# Shaping a minibinder for an ATP-dependent DNA ligase

Target, an Actinomycetota DNA ligase or one domain of it: MLAAAGSLPRDDDRWGYEVKFDGIRALGYVEQNLRLYSRNGNEITPAWPEFAGIAPGTPPFVLDGEIVAITADGRTSFEALQPRMHQRNAAMIRSLAGSVPATYLIFDLLHIGDRSLVGLSYEQRRAILEQLGLEGRCWRVPPRLRGRGADVLAESKRLGLEGVVCKRLDSPYLAGRRSPWWTKVKNVNEQEVVIVGWKPGNGRRSGRIGSLLMAVSDTAGQLTYVGNVGTGFSAAALEELQASLARIRTEKPTVAADVRDVVWVAPELVGEVSFTEWTGDGRLRHPSWRGLRPDKSPREVVREPTAGGR

Starting binder, 63 residues: MSKLEKIEARGTTYFIHSSRNPLAKRTRYLVFTKSPKGVVEVFAELDTAAEAAAVRAEAIRRQ

Co-folded model of the target and the binder:
Amino acid sequence: MLAAAGSLPRDDDRWGYEVKFDGIRALGYVEQNLRLYSRNGNEITPAWPEFAGIAPGTPPFVLDGEIVAITADGRTSFEALQPRMHQRNAAMIRSLAGSVPATYLIFDLLHIGDRSLVGLSYEQRRAILEQLGLEGRCWRVPPRLRGRGADVLAESKRLGLEGVVCKRLDSPYLAGRRSPWWTKVKNVNEQEVVIVGWKPGNGRRSGRIGSLLMAVSDTAGQLTYVGNVGTGFSAAALEELQASLARIRTEKPTVAADVRDVVWVAPELVGEVSFTEWTGDGRLRHPSWRGLRPDKSPREVVREPTAGGR
Amino acid sequence: MSKLEKIEARGTTYFIHSSRNPLAKRTRYLVFTKSPKGVVEVFAELDTAAEAAAVRAEAIRRQ
């Protein structure tokens, strides 16, 4: 179930509130062993060996949650996860699990034994989930927040958190669907983008990246150019991007844009940027790179309303 | 408004959850149990307060 962007609901009595965590959406199939799947249905289990102990015996169950990196001050850092998201080397995975510890934050229960729970209310699924005793070094069930949505959102902002998710208490789980019964309210403007090309840096140095060309899909499924991002990259991120972009290079323009000296790529990579506002021309103003989103499909990348409803 | 009741009976814990379903415009009841070994399962989904009271009475009788 995918959250819709929106504003705080008016009737607190019908809504539960959770912290919006910045990480990777993951389904957990818990049987004899844990199996983790990304939002796109890809198995990601080998990248997260620290979650292997999440098998509390019986019966089998299916979890919904977020894989995050939690800093010492209690914030999540999506940037801290970047080195782990593409890692396939077993020794490096073990090393990164020690130096970049991750936590699986479990917020829903979809199945227990041979019984589907998706037809139950959110409140009922949480009541069962909270009795499973899912707490370990690297996983837990975060508490539901108490109080009014306005106070919870204001506290999330003071703590520097991404925002809140408002969940309709009486709502069923809509697998694979976006629903306003889960409404995300963000403290900052963020937008997912499809990478459609790149431009070399100053002086055209050996194909090094200067900026990325970004696009989103319109309602007809056509890619629309939304600007370039040239800041917010670490040296490690640029190295990874350079390798990934080289593998998907194409000769033909991927989107209509009035931009020169572009190395075009197939529209296969999804990233995320922070920005100040959308321009009147449909461009992202002051974009800053936040990282790749390998958990997201290019077809899902559409312009989202900002906190102000634009 | 929802409630969650908890009744211990010989090592088994009965959880009785009640909530209003606005789509159906009535109160729904969920009973789930936790065994002495920690096994959680859905026991019943119930439509009436009388059915929930019968489950409650049986759990109390088993204490």

The target's site centres on a helical face bearing Glu123, Gln124, Ala127, Ile128, Gln131 and Leu132, with Ile112, Arg115 and Leu120 alongside and a loop around Asp170. The binder meets it mainly with β-strands.

Every structure and outcome here is a computed prediction, and none is a laboratory measurement. Each candidate is compared with the reference, the best design so far. Replacements are always in the binder, and the partners they touch belong to the target.

## Candidate 1

Binder Phe32 lies against target Ala127, Ile128 and Gln131, and Val39 against Pro59. What does p.Phe32Leu/p.Val39Gly do?

Prediction: It ranks far worse, with no reliable binding pose. Both replacements remove nonpolar surface, and glycine may also loosen its strand.

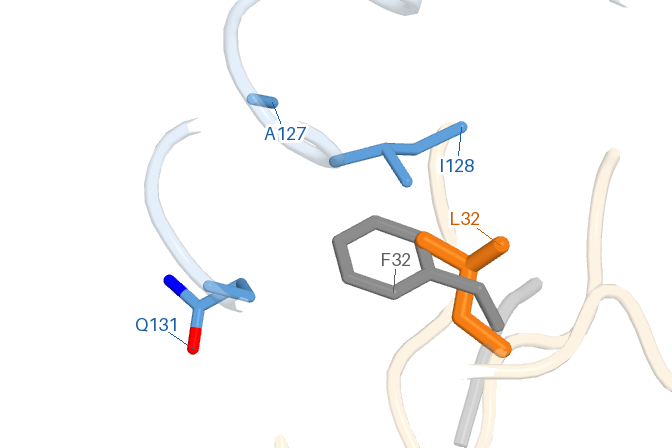
Binder p.Phe32Leu beside target Ala127, Ile128 and Gln131, with the old side chain gray, the new orange and the target blue. In every panel, a dashed line is a polar contact in that particular model; a bond that most other predictions lack is treated as absent in the text.

## Candidate 2

Binder His17 rests on target Glu123 and Gln124, Ser19 grazes both, and Lys34 hydrogen-bonds to Gln131's backbone. How does p.His17Tyr/p.Ser19Gln/p.Lys34Gln fare?

Prediction: The modelled interface deteriorates sharply, leaving the placement uncertain. Larger side chains at 17 and 19 may crowd the helix, though the replacements cannot be separated.

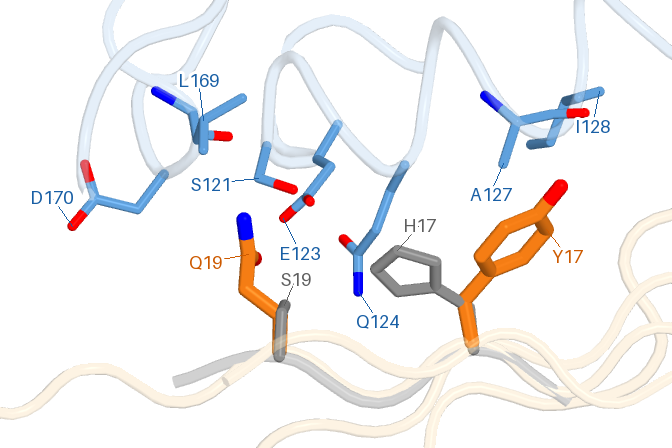
Binder p.His17Tyr/p.Ser19Gln near target Glu123 and Gln124.

## Candidate 3

Binder Ser2 hydrogen-bonds to target Glu123, which Ser19 brushes; Phe15 touches Gln131, and Val42 touches Arg115. What follows from p.Ser2Glu/p.Phe15Trp/p.Ser19His/p.Val42Phe?

Prediction: A large predicted loss, without a dependable pose. Glu2 could repel the target's Glu123, and three bulkier rings may fit poorly.

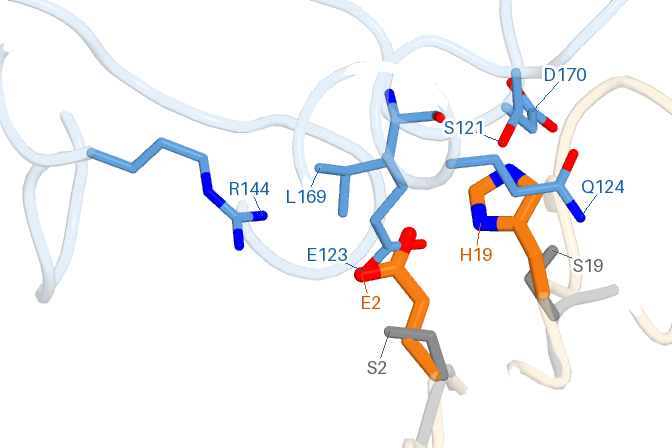
Binder p.Ser2Glu/p.Ser19His near target Ser121, Glu123 and Gln124.

## Candidate 4

Binder Leu30 meets target Leu120, Gln124 and Ile128; Val40 meets Ile112 and Leu132; Val42 touches Arg115, with which Glu45 forms a salt bridge. How does p.Leu30His/p.Val40Phe/p.Val42Gln/p.Glu45Trp compare?

Prediction: The calculation strongly disfavors it and finds no convincing arrangement. Added polarity and bulk probably disturb this largely hydrophobic patch.

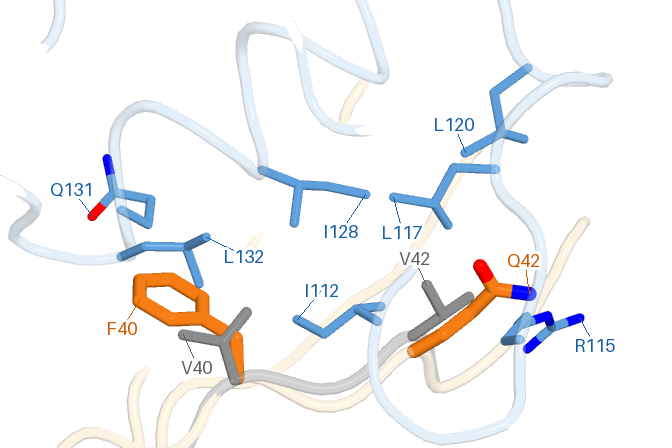
Binder p.Val40Phe/p.Val42Gln near target Ile112, Arg115 and Leu132.

## Candidate 5

Binder Ser19 only skims target Ser121, Glu123 and Gln124, while Leu23, in a loop, skims Trp181. What is the effect of p.Ser19Gly/p.Leu23Ala?

Prediction: It ranks better and becomes the reference. Neither new residue keeps a steady contact, so contacts do not explain the gain. Smaller residues might let the binder settle more easily.

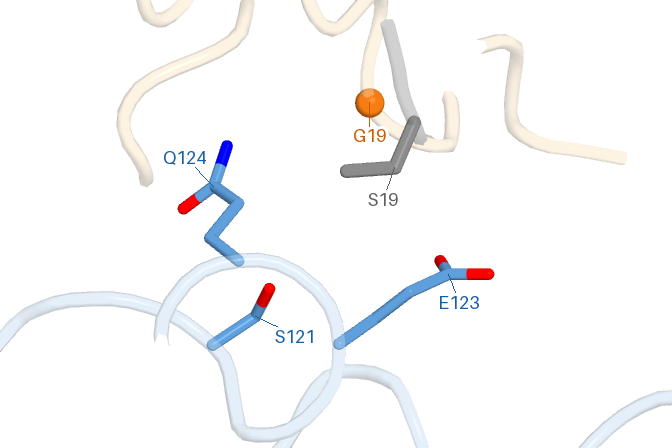
Binder p.Ser19Gly near target Ser121, Glu123 and Gln124.

## Candidate 6

Binder Arg20 grazes target Asp13, Leu169 and Asp170, Phe32 covers the helix around Ile128, and Val42 adjoins Arg115. Where does p.Arg20Ile/p.Phe32Val/p.Val42Asp rank?

Prediction: Far worse, and no pose is trustworthy. Valine would cover less of the helix, and Asp42, despite the target's nearby arginine, brings charge close to hydrophobic residues.

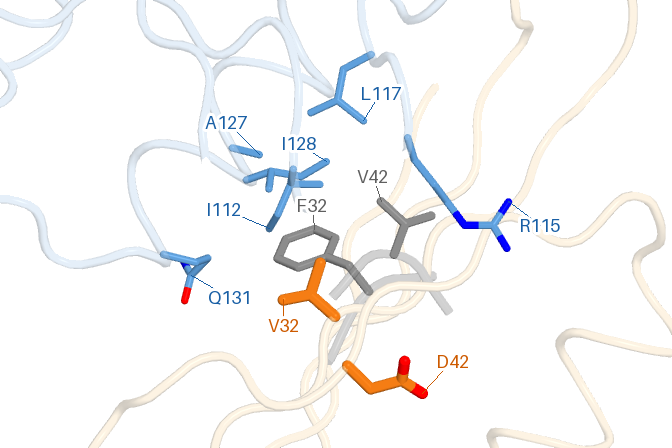
Binder p.Phe32Val/p.Val42Asp near target Ile112, Arg115 and Ile128.

## Candidate 7

Binder His17 now hydrogen-bonds to target Gln124, whereas Thr12 and the helical Val55 have no lasting target contact. What happens with p.Thr12Val/p.His17Ser/p.Val55Tyr?

Prediction: It is predicted to bind much worse, with no settled position. Serine may be too short to cover Gln124, or the other replacements may disturb the binder's fold.

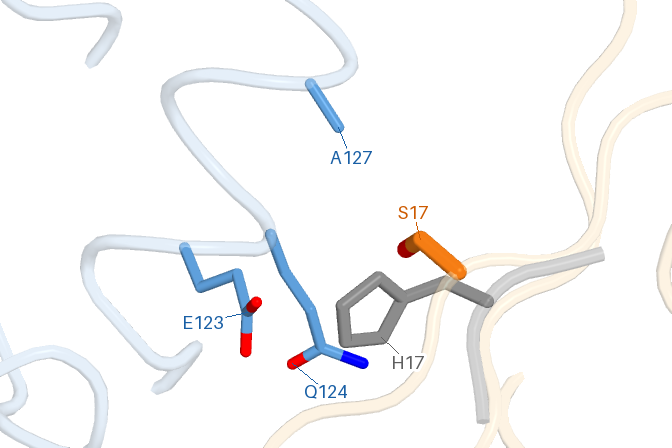
Binder p.His17Ser near target Glu123, Gln124 and Ala127.

## Candidate 8

In this reference, binder Pro22, Arg28 and Phe43 lack steady target contacts, while Phe32 sits on Ala127, Ile128 and Gln131. How does p.Pro22Leu/p.Arg28Lys/p.Phe32Asp/p.Phe43Leu perform?

Prediction: The modelled interface improves, and all four replacements carry forward. Leu22 touches target Asp170, Ser171 and Trp181 and forms a backbone-to-backbone hydrogen bond with Asp170. Lys28 and Leu43 make backbone hydrogen bonds to Gln124 and Arg115, respectively. Asp32 touches Ile128 and hydrogen-bonds to Gln131.

Elsewhere, binder Asn21 bonds to the backbone of target Gly119, Ala23 reaches Pro172, and His17 switches to a backbone bond with Gln124, while Glu45 loses its salt bridge. The wider hydrogen-bond network plausibly explains the gain, but no single replacement can take the credit.

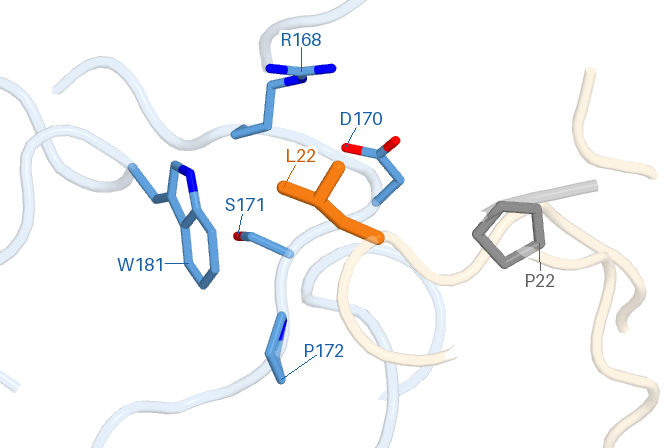
Binder p.Pro22Leu near target Asp170, Ser171, Pro172 and Trp181.

## Candidate 9

Binder His17 and Asp32 contact the target's helix, while Leu22 and Ala23 contact its Asp170 loop. What comes of p.His17Lys/p.Leu22His/p.Ala23Lys/p.Asp32Glu?

Prediction: It is heavily disfavored by the calculation and has no credible pose. Polar replacements at 22 and 23 may spoil the fit against target Trp181 and Pro172.

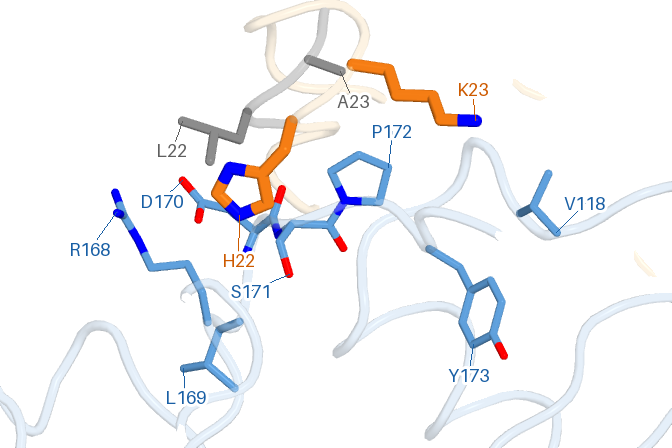
Binder p.Leu22His/p.Ala23Lys near target Asp170, Ser171 and Pro172.

## Candidate 10

Binder Ser18 lightly touches target Gln124, and Leu22 shares its backbone bond with Asp170. How does p.Ser18Val/p.Leu22Phe compare?

Prediction: It ranks much worse. Val18 remains marginal. Phe22 adds contact with target Pro172, but its backbone bond moves to Gly119; Ala23 loses Pro172, and Ser2 loses its bond to Glu123. The ring may displace the loop, gaining packing at its neighbours' expense.

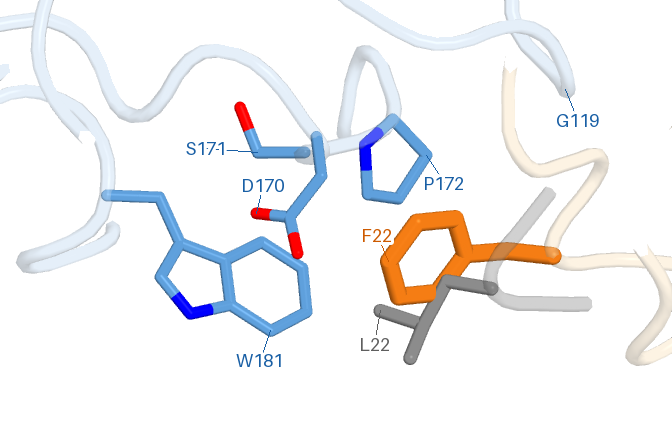
Binder p.Leu22Phe near target Gly119, Asp170, Pro172 and Trp181.

## Candidate 11

Binder His17 contacts target Glu123 and Gln124, Arg20 brushes Ser121 and Asp170, and Asp32 meets Ile128 and Gln131. What does p.His17Lys/p.Arg20Tyr/p.Asp32Phe bring?

Prediction: A predicted gain, making this the reference. Lys17 keeps the backbone bond to target Gln124 and also reaches Ala127, Tyr20 rests on Asp170, and Phe32 again spans Ala127, Ile128 and Gln131. Leu22 loses Ser171.

Broader nonpolar coverage probably helps, and lysine's charge may suit the target's Glu123. Lys17 also appears in candidate 9, so its accompanying replacements matter.

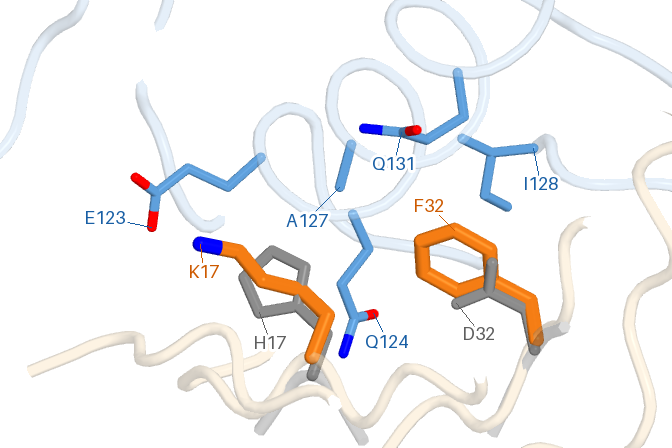
Binder p.His17Lys/p.Asp32Phe near target Glu123, Gln124, Ala127, Ile128 and Gln131.

## Candidate 12

Binder Ser2 bonds to target Glu123, Leu22 touches Asp170 and Trp181, Ala23 touches Pro172, and Gly38 grazes Gln131. How does p.Ser2Lys/p.Leu22Lys/p.Ala23Leu/p.Gly38Ser fare?

Prediction: The modelled interface deteriorates greatly, and the pose becomes unreliable. Although lysine could complement either acidic partner, the loop may need leucine's shape at 22 and little bulk at 23.

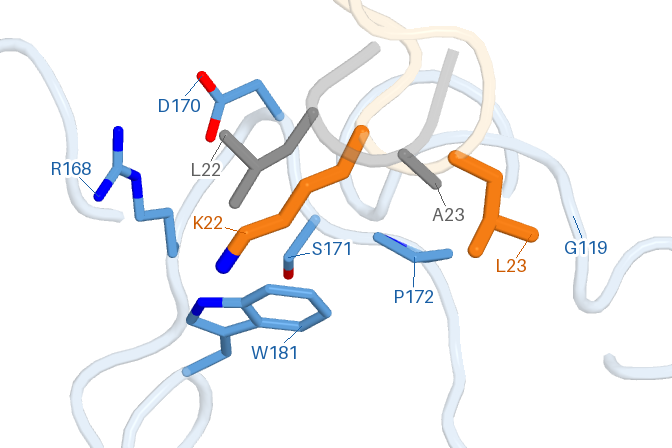
Binder p.Leu22Lys/p.Ala23Leu near target Asp170, Pro172 and Trp181.

## Candidate 13

Binder Ser2, Phe15 and Ala23 contact target Glu123, Gln131 and Pro172, respectively. What results from p.Ser2Lys/p.Phe15Lys/p.Ala23Ser?

Prediction: It is predicted to bind far worse. Lys15 hydrogen-bonds to target Gln131, but Lys2 finds no steady partner, Ser23 hardly reaches Pro172, and Val42 loses Ile112 and Ile128. The new bond apparently cannot repay these losses.

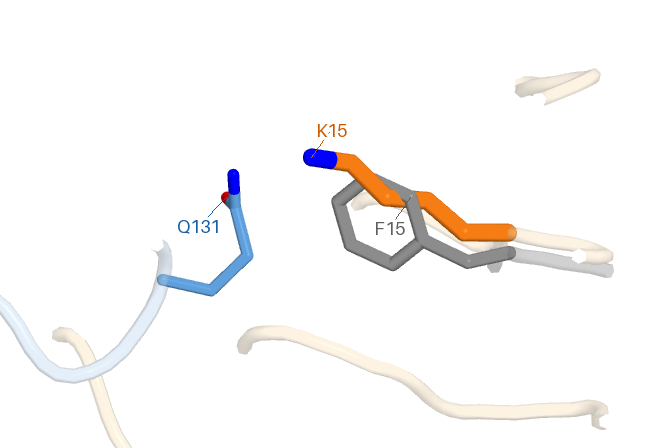
Binder p.Phe15Lys beside target Gln131.

## Candidate 14

Binder Lys17 lies along the target's helix, Leu22 meets Asp170 and Trp181, Val42 meets Ile112, Arg115 and Ile128, and Glu45 touches Leu120. What is expected of p.Lys17Asn/p.Leu22Gln/p.Val42Arg/p.Glu45Ile?

Prediction: A steep predicted loss, with no secure placement. Arg42 could repel the target's Arg115, while Asn17 and Gln22 offer less nonpolar surface.

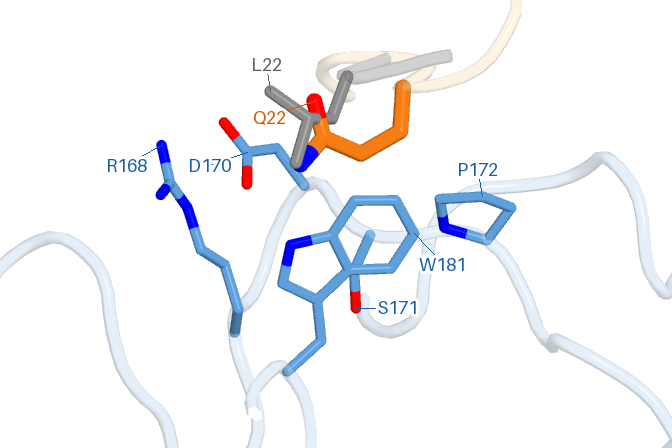
Binder p.Leu22Gln near target Asp170, Pro172 and Trp181.

## The resulting design

Candidate 11 is the overall best, ranking far better than the start, with a confidently modelled interface. It carries p.His17Lys/p.Ser19Gly/p.Arg20Tyr/p.Pro22Leu/p.Leu23Ala/p.Arg28Lys/p.Phe43Leu.

Final binder: MSKLEKIEARGTTYFIKSGYNLAAKRTKYLVFTKSPKGVVEVLAELDTAAEAAAVRAEAIRRQ

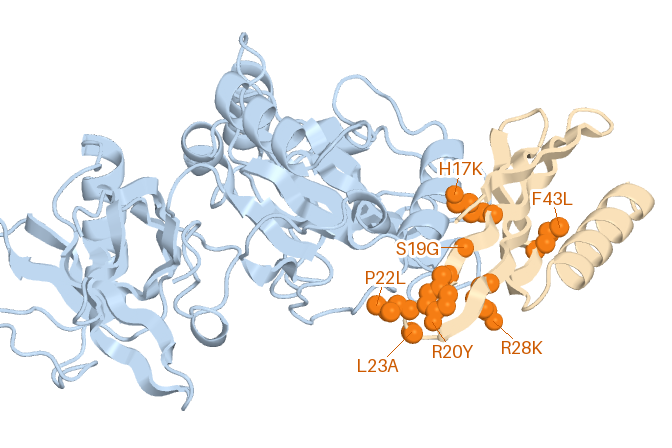
The final complex, with the target pale blue, the binder pale orange and side chains differing from the start as orange spheres.

## What this target wants

The predictions favor hydrophobic binder residues over the target's helix and adjoining patch: Phe15, Leu30, Phe32, Val40 and Val42. Aspartate at 32 is tolerated in one combination, but the best design uses phenylalanine, with Lys17 beside the target's Glu123.

At the target's Asp170 loop, they favor binder Tyr20 and Leu22, with small Gly19 and Ala23 nearby. Hydrogen bonds complete the modelled interface, linking binder Ser2 to target Glu123, Lys17 and Lys28 to Gln124, Asn21 to Gly119, Leu22 to Asp170, Lys34 to Gln131, and Val42 and Leu43 to Arg115. Most involve backbone atoms.

The calculations disfavor candidates that swap Leu22 for a polar or aromatic residue, enlarge 19 or 23, put charge at 2, or give 42 bulk or polarity. Because every candidate combines replacements, these preferences remain inferences.